The starting design was a 114-residue nanobody modelled against a loop-rich patch of the IS200/IS605 family transposase from Bradymonas sediminis. All structures and binding outcomes here were computed, not measured.

Target sequence: MSFTRLRYHIVFATKYRARWISPAVEEVLYPVLGKVINDIGGQSIRINGVEDHVHLVCALPPSLCIDDSIRAMKSQSTCAIRRHFEHLSFFKWQRGFGCFTLNPVDMRGILAYVENQKQHHRRRDELQAMWERVEAR

Starting nanobody: QVQLVESGGGLVQAGGSLRLSCAASGSISDFGQAGWYRQAPGKQRELVAAIIPNGVTLYADSVKGRFTLSRDNAKNTVYLQMNSLKPEDTAVYYCNVHSEESYWGQGTQVTVSS

Numbering runs sequentially along each chain, not by an antibody scheme. The nanobody's CDR2 loop lay against target Tyr16, Trp20 and Phe90, while Gln33 in CDR1 hydrogen-bonded to target Trp20 and the His87 backbone. Binder Tyr37, His98 and Trp104 gathered around that same histidine, and framework Arg45 formed a salt bridge with target Glu86. Each candidate was compared with its parent, the best design up to that point.

## Candidate 1: p.Pro53Gln

This mutation replaced a CDR2 proline that only grazed target Arg19 and Trp20. Computationally, the candidate bound more favorably than the starting design, and it became the parent. Gln53 settled against Arg19, although binder Ile52 lost contact with target Phe90. The longer side chain probably supplied reach that proline lacked.

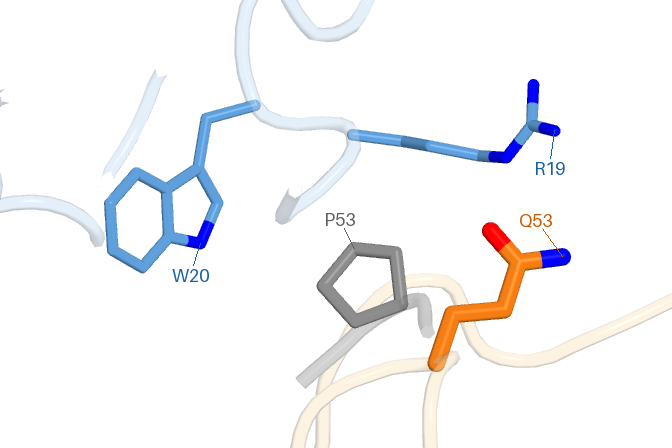
The p.Pro53Gln site beside target Arg19 and Trp20, with the old side chain gray, the new one orange and target residues blue. Each close-up shows one of several predicted models, with close polar atoms joined by dashes; some don't hold up in repeat predictions, and the text doesn't count them.

## Candidate 2: p.His98Tyr

In CDR3, His98 rested against target His87 and hydrogen-bonded to it. The tyrosine variant was predicted to engage the target about as strongly as the parent, which was retained. Tyr98 touched target Trp20, Ser22, His87 and Leu88, with hydrogen bonds to Ser22 and the Trp20 backbone. These richer contacts did not explain the flat result.

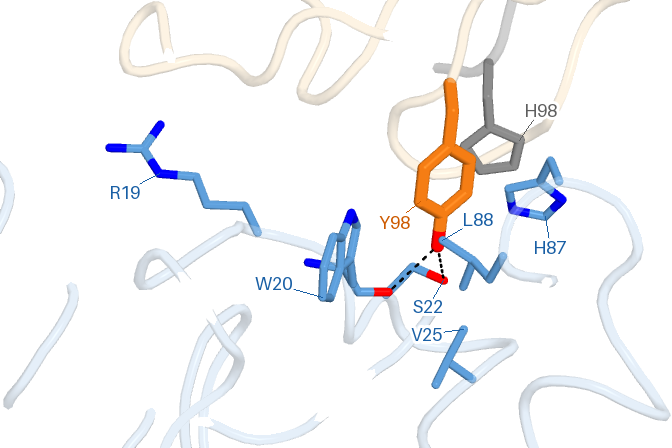
The p.His98Tyr site among target Trp20, Ser22, His87 and Leu88.

## Candidate 3: p.Ala50Ile

Ala50 in CDR2 sat against target Phe90. Isoleucine was predicted to leave the nanobody a poorer binder than the parent and was dropped. Ile50 still touched Phe90, so its branched bulk may have crowded a spot that a methyl group already filled.

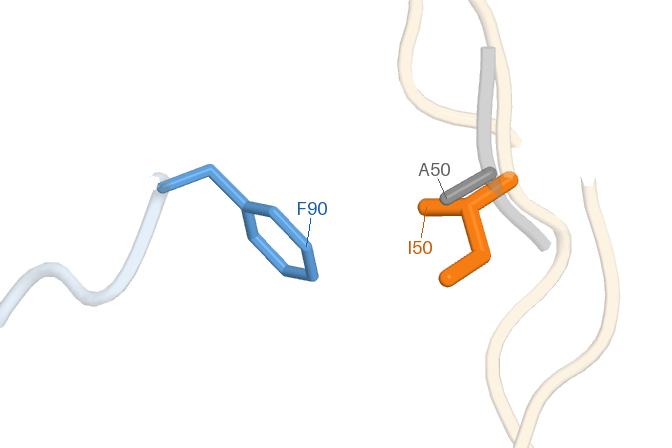
The p.Ala50Ile site next to target Phe90.

## Candidate 4: p.Gln53Trp, p.Asn54Leu, p.Val56Leu

Within CDR2, Gln53 touched target Arg19, Asn54 hydrogen-bonded to the target's Tyr16 backbone, and Val56 leaned on Tyr16. The takeaway for this trio: predicted binding deteriorated sharply, and the parent stayed. No reliable binding arrangement emerged. Trading two polar side chains for greasy ones may have hurt, but no single mutation could be blamed.

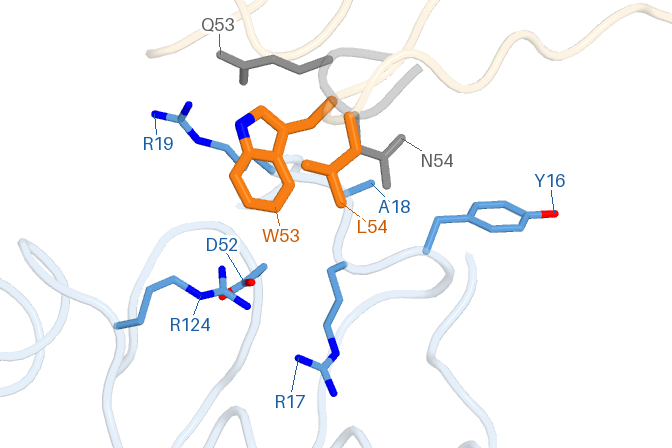
The p.Gln53Trp and p.Asn54Leu sites near target Tyr16, Arg17, Ala18 and Arg19.

## Candidate 5: p.Leu58Glu, p.His98Tyr, p.Ser102Val

Leu58 in CDR2 lay on target Tyr16 and Phe90. In CDR3, His98 bonded to target His87, which Ser102 only brushed. Introduced into the parent, the three mutations produced a computed gain in binding, and all were carried forward.

Glu58 hydrogen-bonded to Tyr16 while still touching Phe90, and Val102 pressed against His87. Tyr98 again spanned target Trp20, Ser22, His87 and Leu88. Since tyrosine alone had been neutral, the gain presumably needed at least one of its companions.

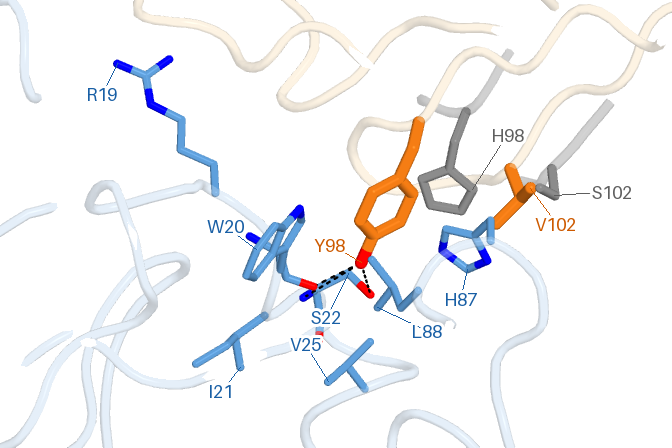
The p.His98Tyr and p.Ser102Val sites with target Trp20, Ser22, His87 and Leu88.

## Candidate 6: p.Ile52Met, p.Asn96Glu, p.Val102Ile

Ile52 in CDR2 nestled among target Tyr16, Ala18 and Trp20. In CDR3, Val102 contacted target His87, and Asn96 scarcely reached it. Computationally, this candidate bound far less favorably than the parent and was discarded. Its placement was too uncertain to interpret, though reshaped hydrophobic contacts or the added charge could have contributed.

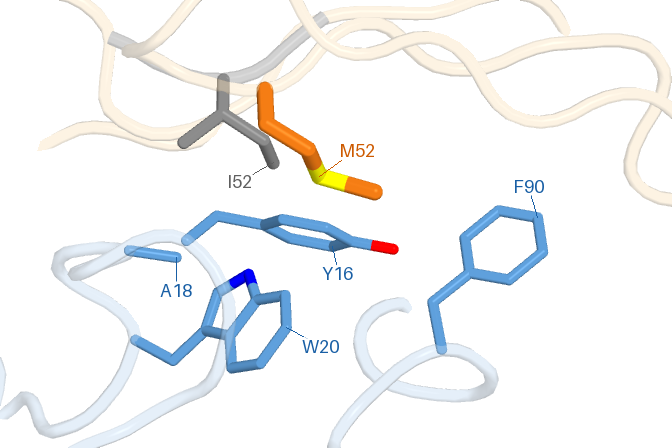
The p.Ile52Met site among target Tyr16, Ala18, Trp20 and Phe90.

## Candidate 7: p.Ile52Lys, p.Asn54Ser, p.Ser99Phe

Binder Ile52 occupied that same largely aromatic patch, Asn54 held the target's Tyr16 backbone, and Ser99 in CDR3 skimmed target Ser22. The variant was predicted to engage the target much less strongly than the parent, which remained. It could not be placed with confidence. Burying lysine's charge was one plausible cost, though it was never tested alone.

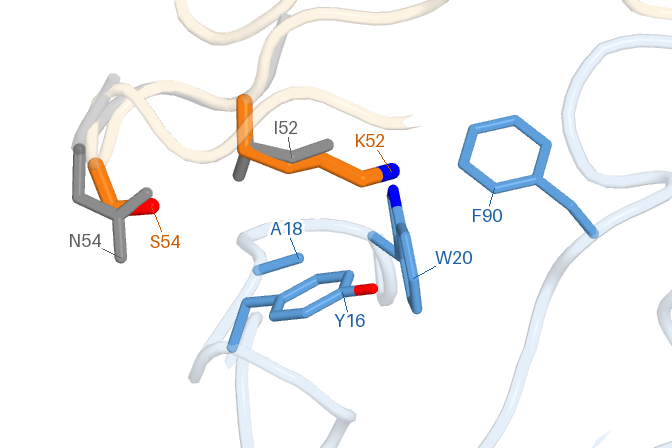
The p.Ile52Lys and p.Asn54Ser sites, laid onto the parent's pose, with target Tyr16, Ala18, Trp20 and Phe90.

## Candidate 8: p.Asn96Arg, p.Tyr98Pro, p.Glu100Phe

In CDR3, Tyr98 bridged the target's Trp20 and His87 loops, while Asn96 and Glu100 made glancing contact with target His87 and Ser22, respectively. The mutations were predicted to leave a far poorer binder and were not kept. No trustworthy complex formed. Proline removed the aromatic ring and may also have distorted CDR3, although the other changes could have mattered too.

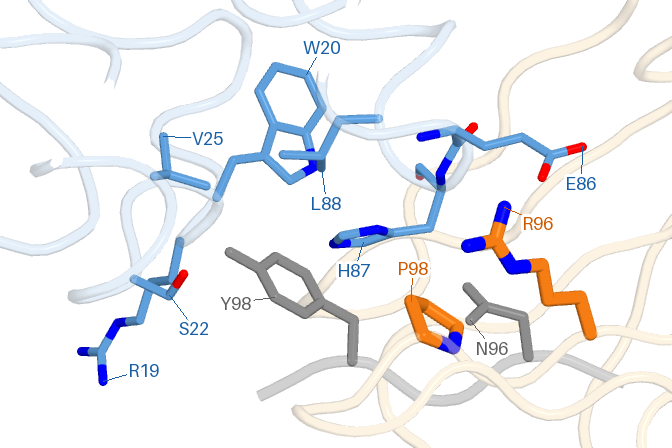
The p.Tyr98Pro and p.Asn96Arg sites near target Trp20, Ser22, Glu86 and His87.

## Candidate 9: p.Val56Ile, p.Thr57Ile, p.Glu100Arg

In CDR2, Val56 touched target Tyr16 and Thr57 had no consistent target partner, while Glu100 in CDR3 grazed target Ser22. The takeaway here: predicted binding improved, making this the new parent.

Ile56 stayed on Tyr16, which binder Glu58 now also leaned against. Arg100 reached target Pro23, and Ile57 remained without a steady contact. Slightly fuller packing may have helped, but the credit could not be divided.

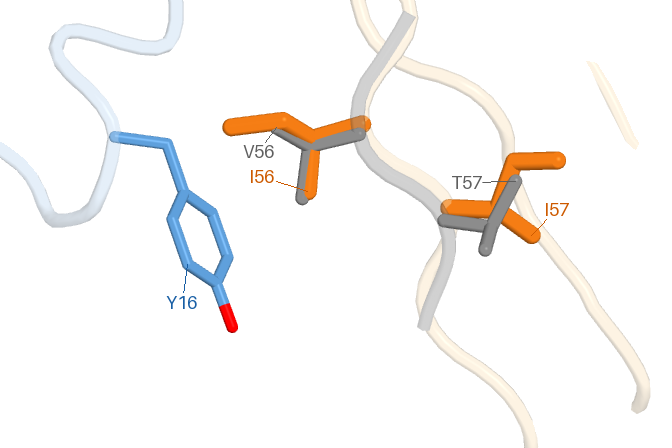
The p.Val56Ile and p.Thr57Ile sites with target Tyr16.

## Candidate 10: p.Tyr98Arg

Binder Tyr98 contacted target Trp20, Ser22, His87 and Leu88, hydrogen-bonding to the first two. Introduced into the parent, arginine produced a large loss in modelled binding and was rejected. Arg98 made only a hydrogen bond to the target's Arg19 backbone. A flexible, charged chain apparently could not replace a ring lying between two loops.

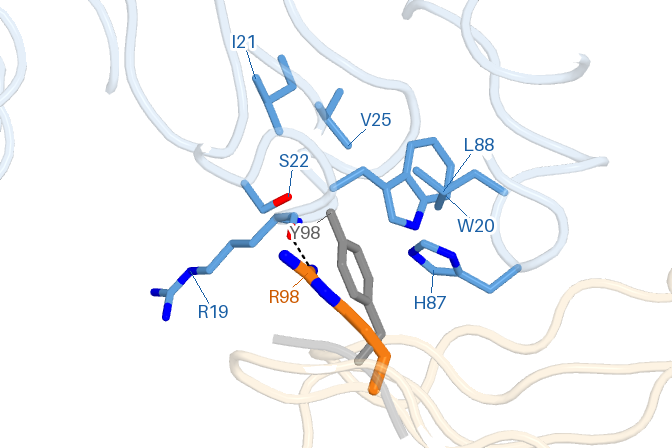
The p.Tyr98Arg site with target Arg19, Trp20, Ser22, His87 and Leu88.

## Candidate 11: p.Gln33Tyr, p.Gln53Tyr, p.Arg100Gly

These mutations spanned all three CDRs. Gln33 bonded to target Trp20 and His87, Gln53 to the backbone of target Arg17 and Arg19, and Arg100 touched target Pro23. Computationally, the candidate bound far less favorably, so the parent stood. With no dependable pose, one could only suspect that the tyrosines failed to reproduce the glutamines' hydrogen bonds.

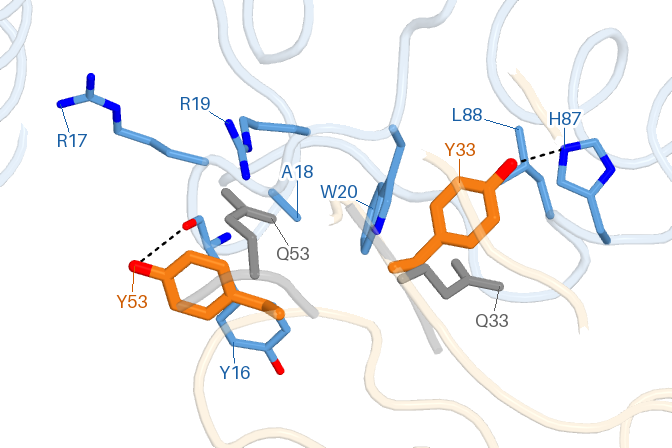
The p.Gln33Tyr and p.Gln53Tyr sites near target Arg17, Arg19, Trp20 and His87.

## Candidate 12: p.Gln33Leu, p.Asn54Trp, p.Glu58Phe

All three binder residues made hydrogen bonds: Gln33 to target Trp20 and His87, and Asn54 and Glu58 to target Tyr16. The variant was predicted to engage the target far more weakly than the parent and was set aside. Its position was unresolved, but hydrophobic replacements would plausibly have left polar target groups without partners.

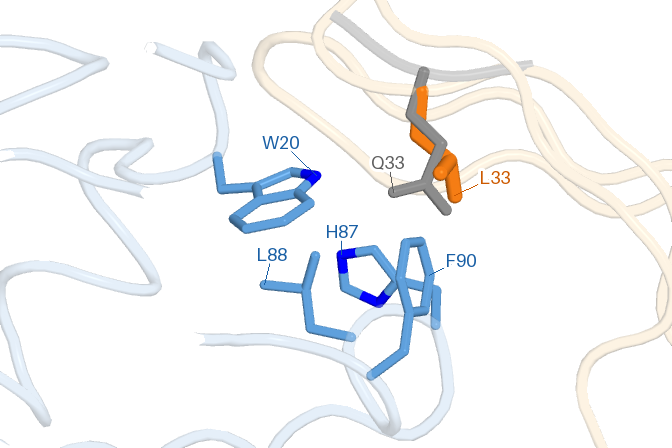
The p.Gln33Leu site, laid onto the parent's pose, with target Trp20, His87, Leu88 and Phe90.

## Candidate 13: p.Gly32Leu, p.Ile52Thr, p.Tyr98Gly

Gly32 in CDR1 had no stable target contact, whereas binder Ile52 and Tyr98 both touched target Trp20 and its neighbors. The mutations were predicted to leave a much poorer binder, and none was kept. No convincing pose appeared. Shrinking two well-connected side chains was a likely cause, though not an isolated one.

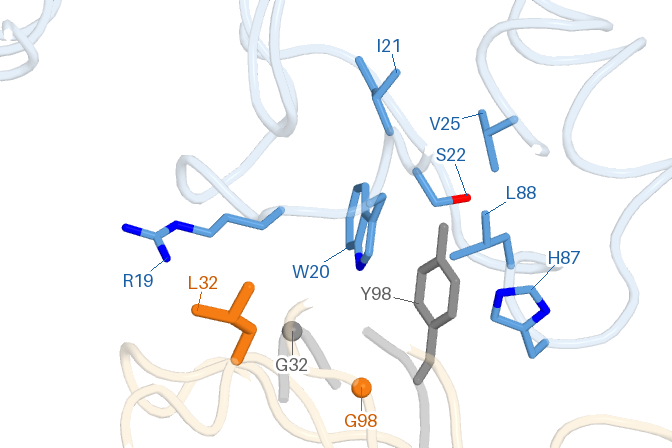
The p.Tyr98Gly and p.Gly32Leu sites with target Arg19, Trp20, Ser22 and His87.

## Candidate 14: p.Tyr98Trp

Binder Tyr98 combined ring packing with hydrogen bonds to target Trp20 and Ser22. The takeaway for tryptophan: predicted binding held roughly steady, and the parent stayed. Trp98 lay against target Trp20, His87 and Leu88 without those bonds, suggesting that aromatic packing mattered more here than tyrosine's hydroxyl.

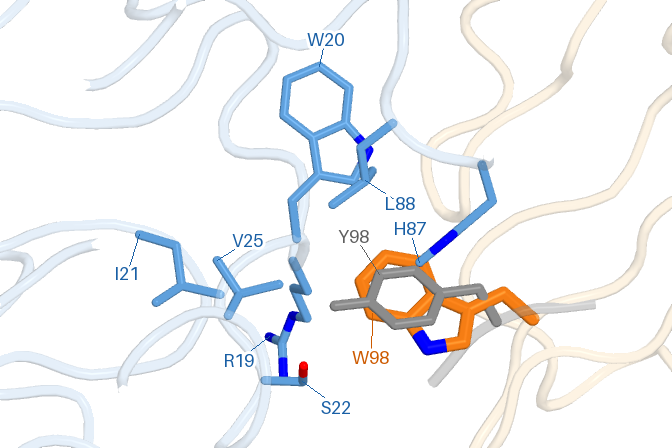
The p.Tyr98Trp site among target Trp20, Ser22, His87 and Leu88.

## Candidate 15: p.Gly32Asn

Gly32 in CDR1 made no lasting contact with the target. Introduced into the parent, asparagine produced a predicted gain in binding and was kept. Asn32 rested on target Arg19 and hydrogen-bonded to its backbone. This new foothold apparently outweighed the loss of packing between binder Glu58 and target Tyr16.

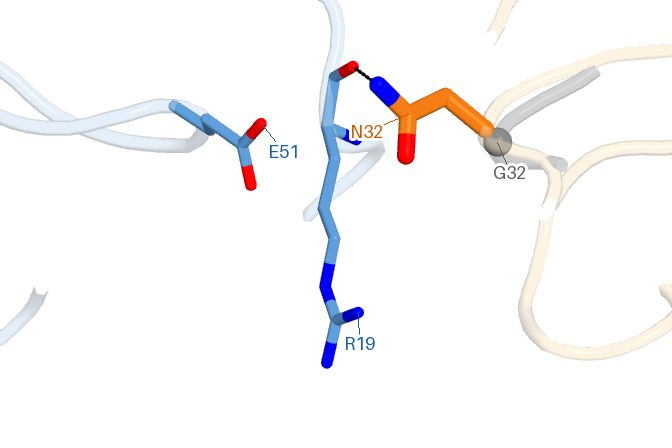
The p.Gly32Asn site near target Arg19 and Glu51, with the old binder laid onto the new pose.

## What the predictions favored

Candidate 15 was the best design overall, with far better predicted binding than the start and a moderately confident interface. It carried p.Gly32Asn, p.Pro53Gln, p.Val56Ile, p.Thr57Ile, p.Leu58Glu, p.His98Tyr, p.Glu100Arg and p.Ser102Val.

Final nanobody: QVQLVESGGGLVQAGGSLRLSCAASGSISDFNQAGWYRQAPGKQRELVAAIIQNGIIEYADSVKGRFTLSRDNAKNTVYLQMNSLKPEDTAVYYCNVYSREVYWGQGTQVTVSS

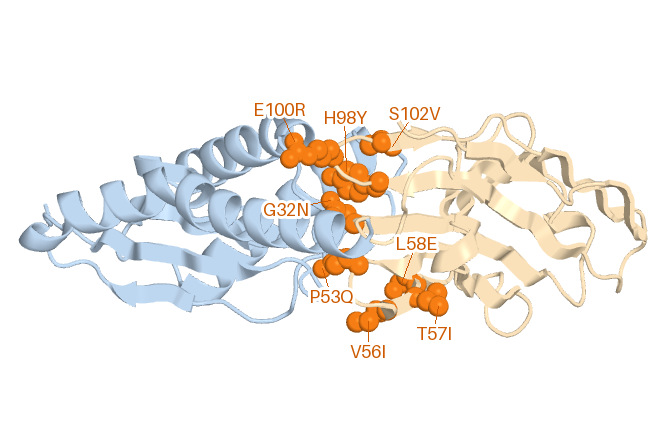
The final complex, with the target pale blue, the binder pale orange and side chains that differ from the start as orange spheres.

The predictions favored a binder that packed against the target's rings while hydrogen-bonding to its loop backbones. Amide side chains at binder positions 32, 53 and 54 suited the target backbone from Tyr16 to Arg19, with Asn32 and Gln53 each supported by a single mutation. Binder position 98 favored an aromatic ring near target His87: tyrosine performed much like histidine or tryptophan, while arginine fared far worse.

Other preferences were less certain because they came from combined mutations. Binder Gln33 linked target Trp20 and His87, Ile52 and Ile56 supplied hydrophobic surface around target Tyr16, Glu58 offered that tyrosine a hydrogen bond, and Val102 joined framework Tyr37 and Trp104 around His87.

The predictions argued for keeping binder position 50 small beside target Phe90, and against stripping the ring from position 98. They also disfavored every combination that replaced binder Gln33, Ile52 or Asn54.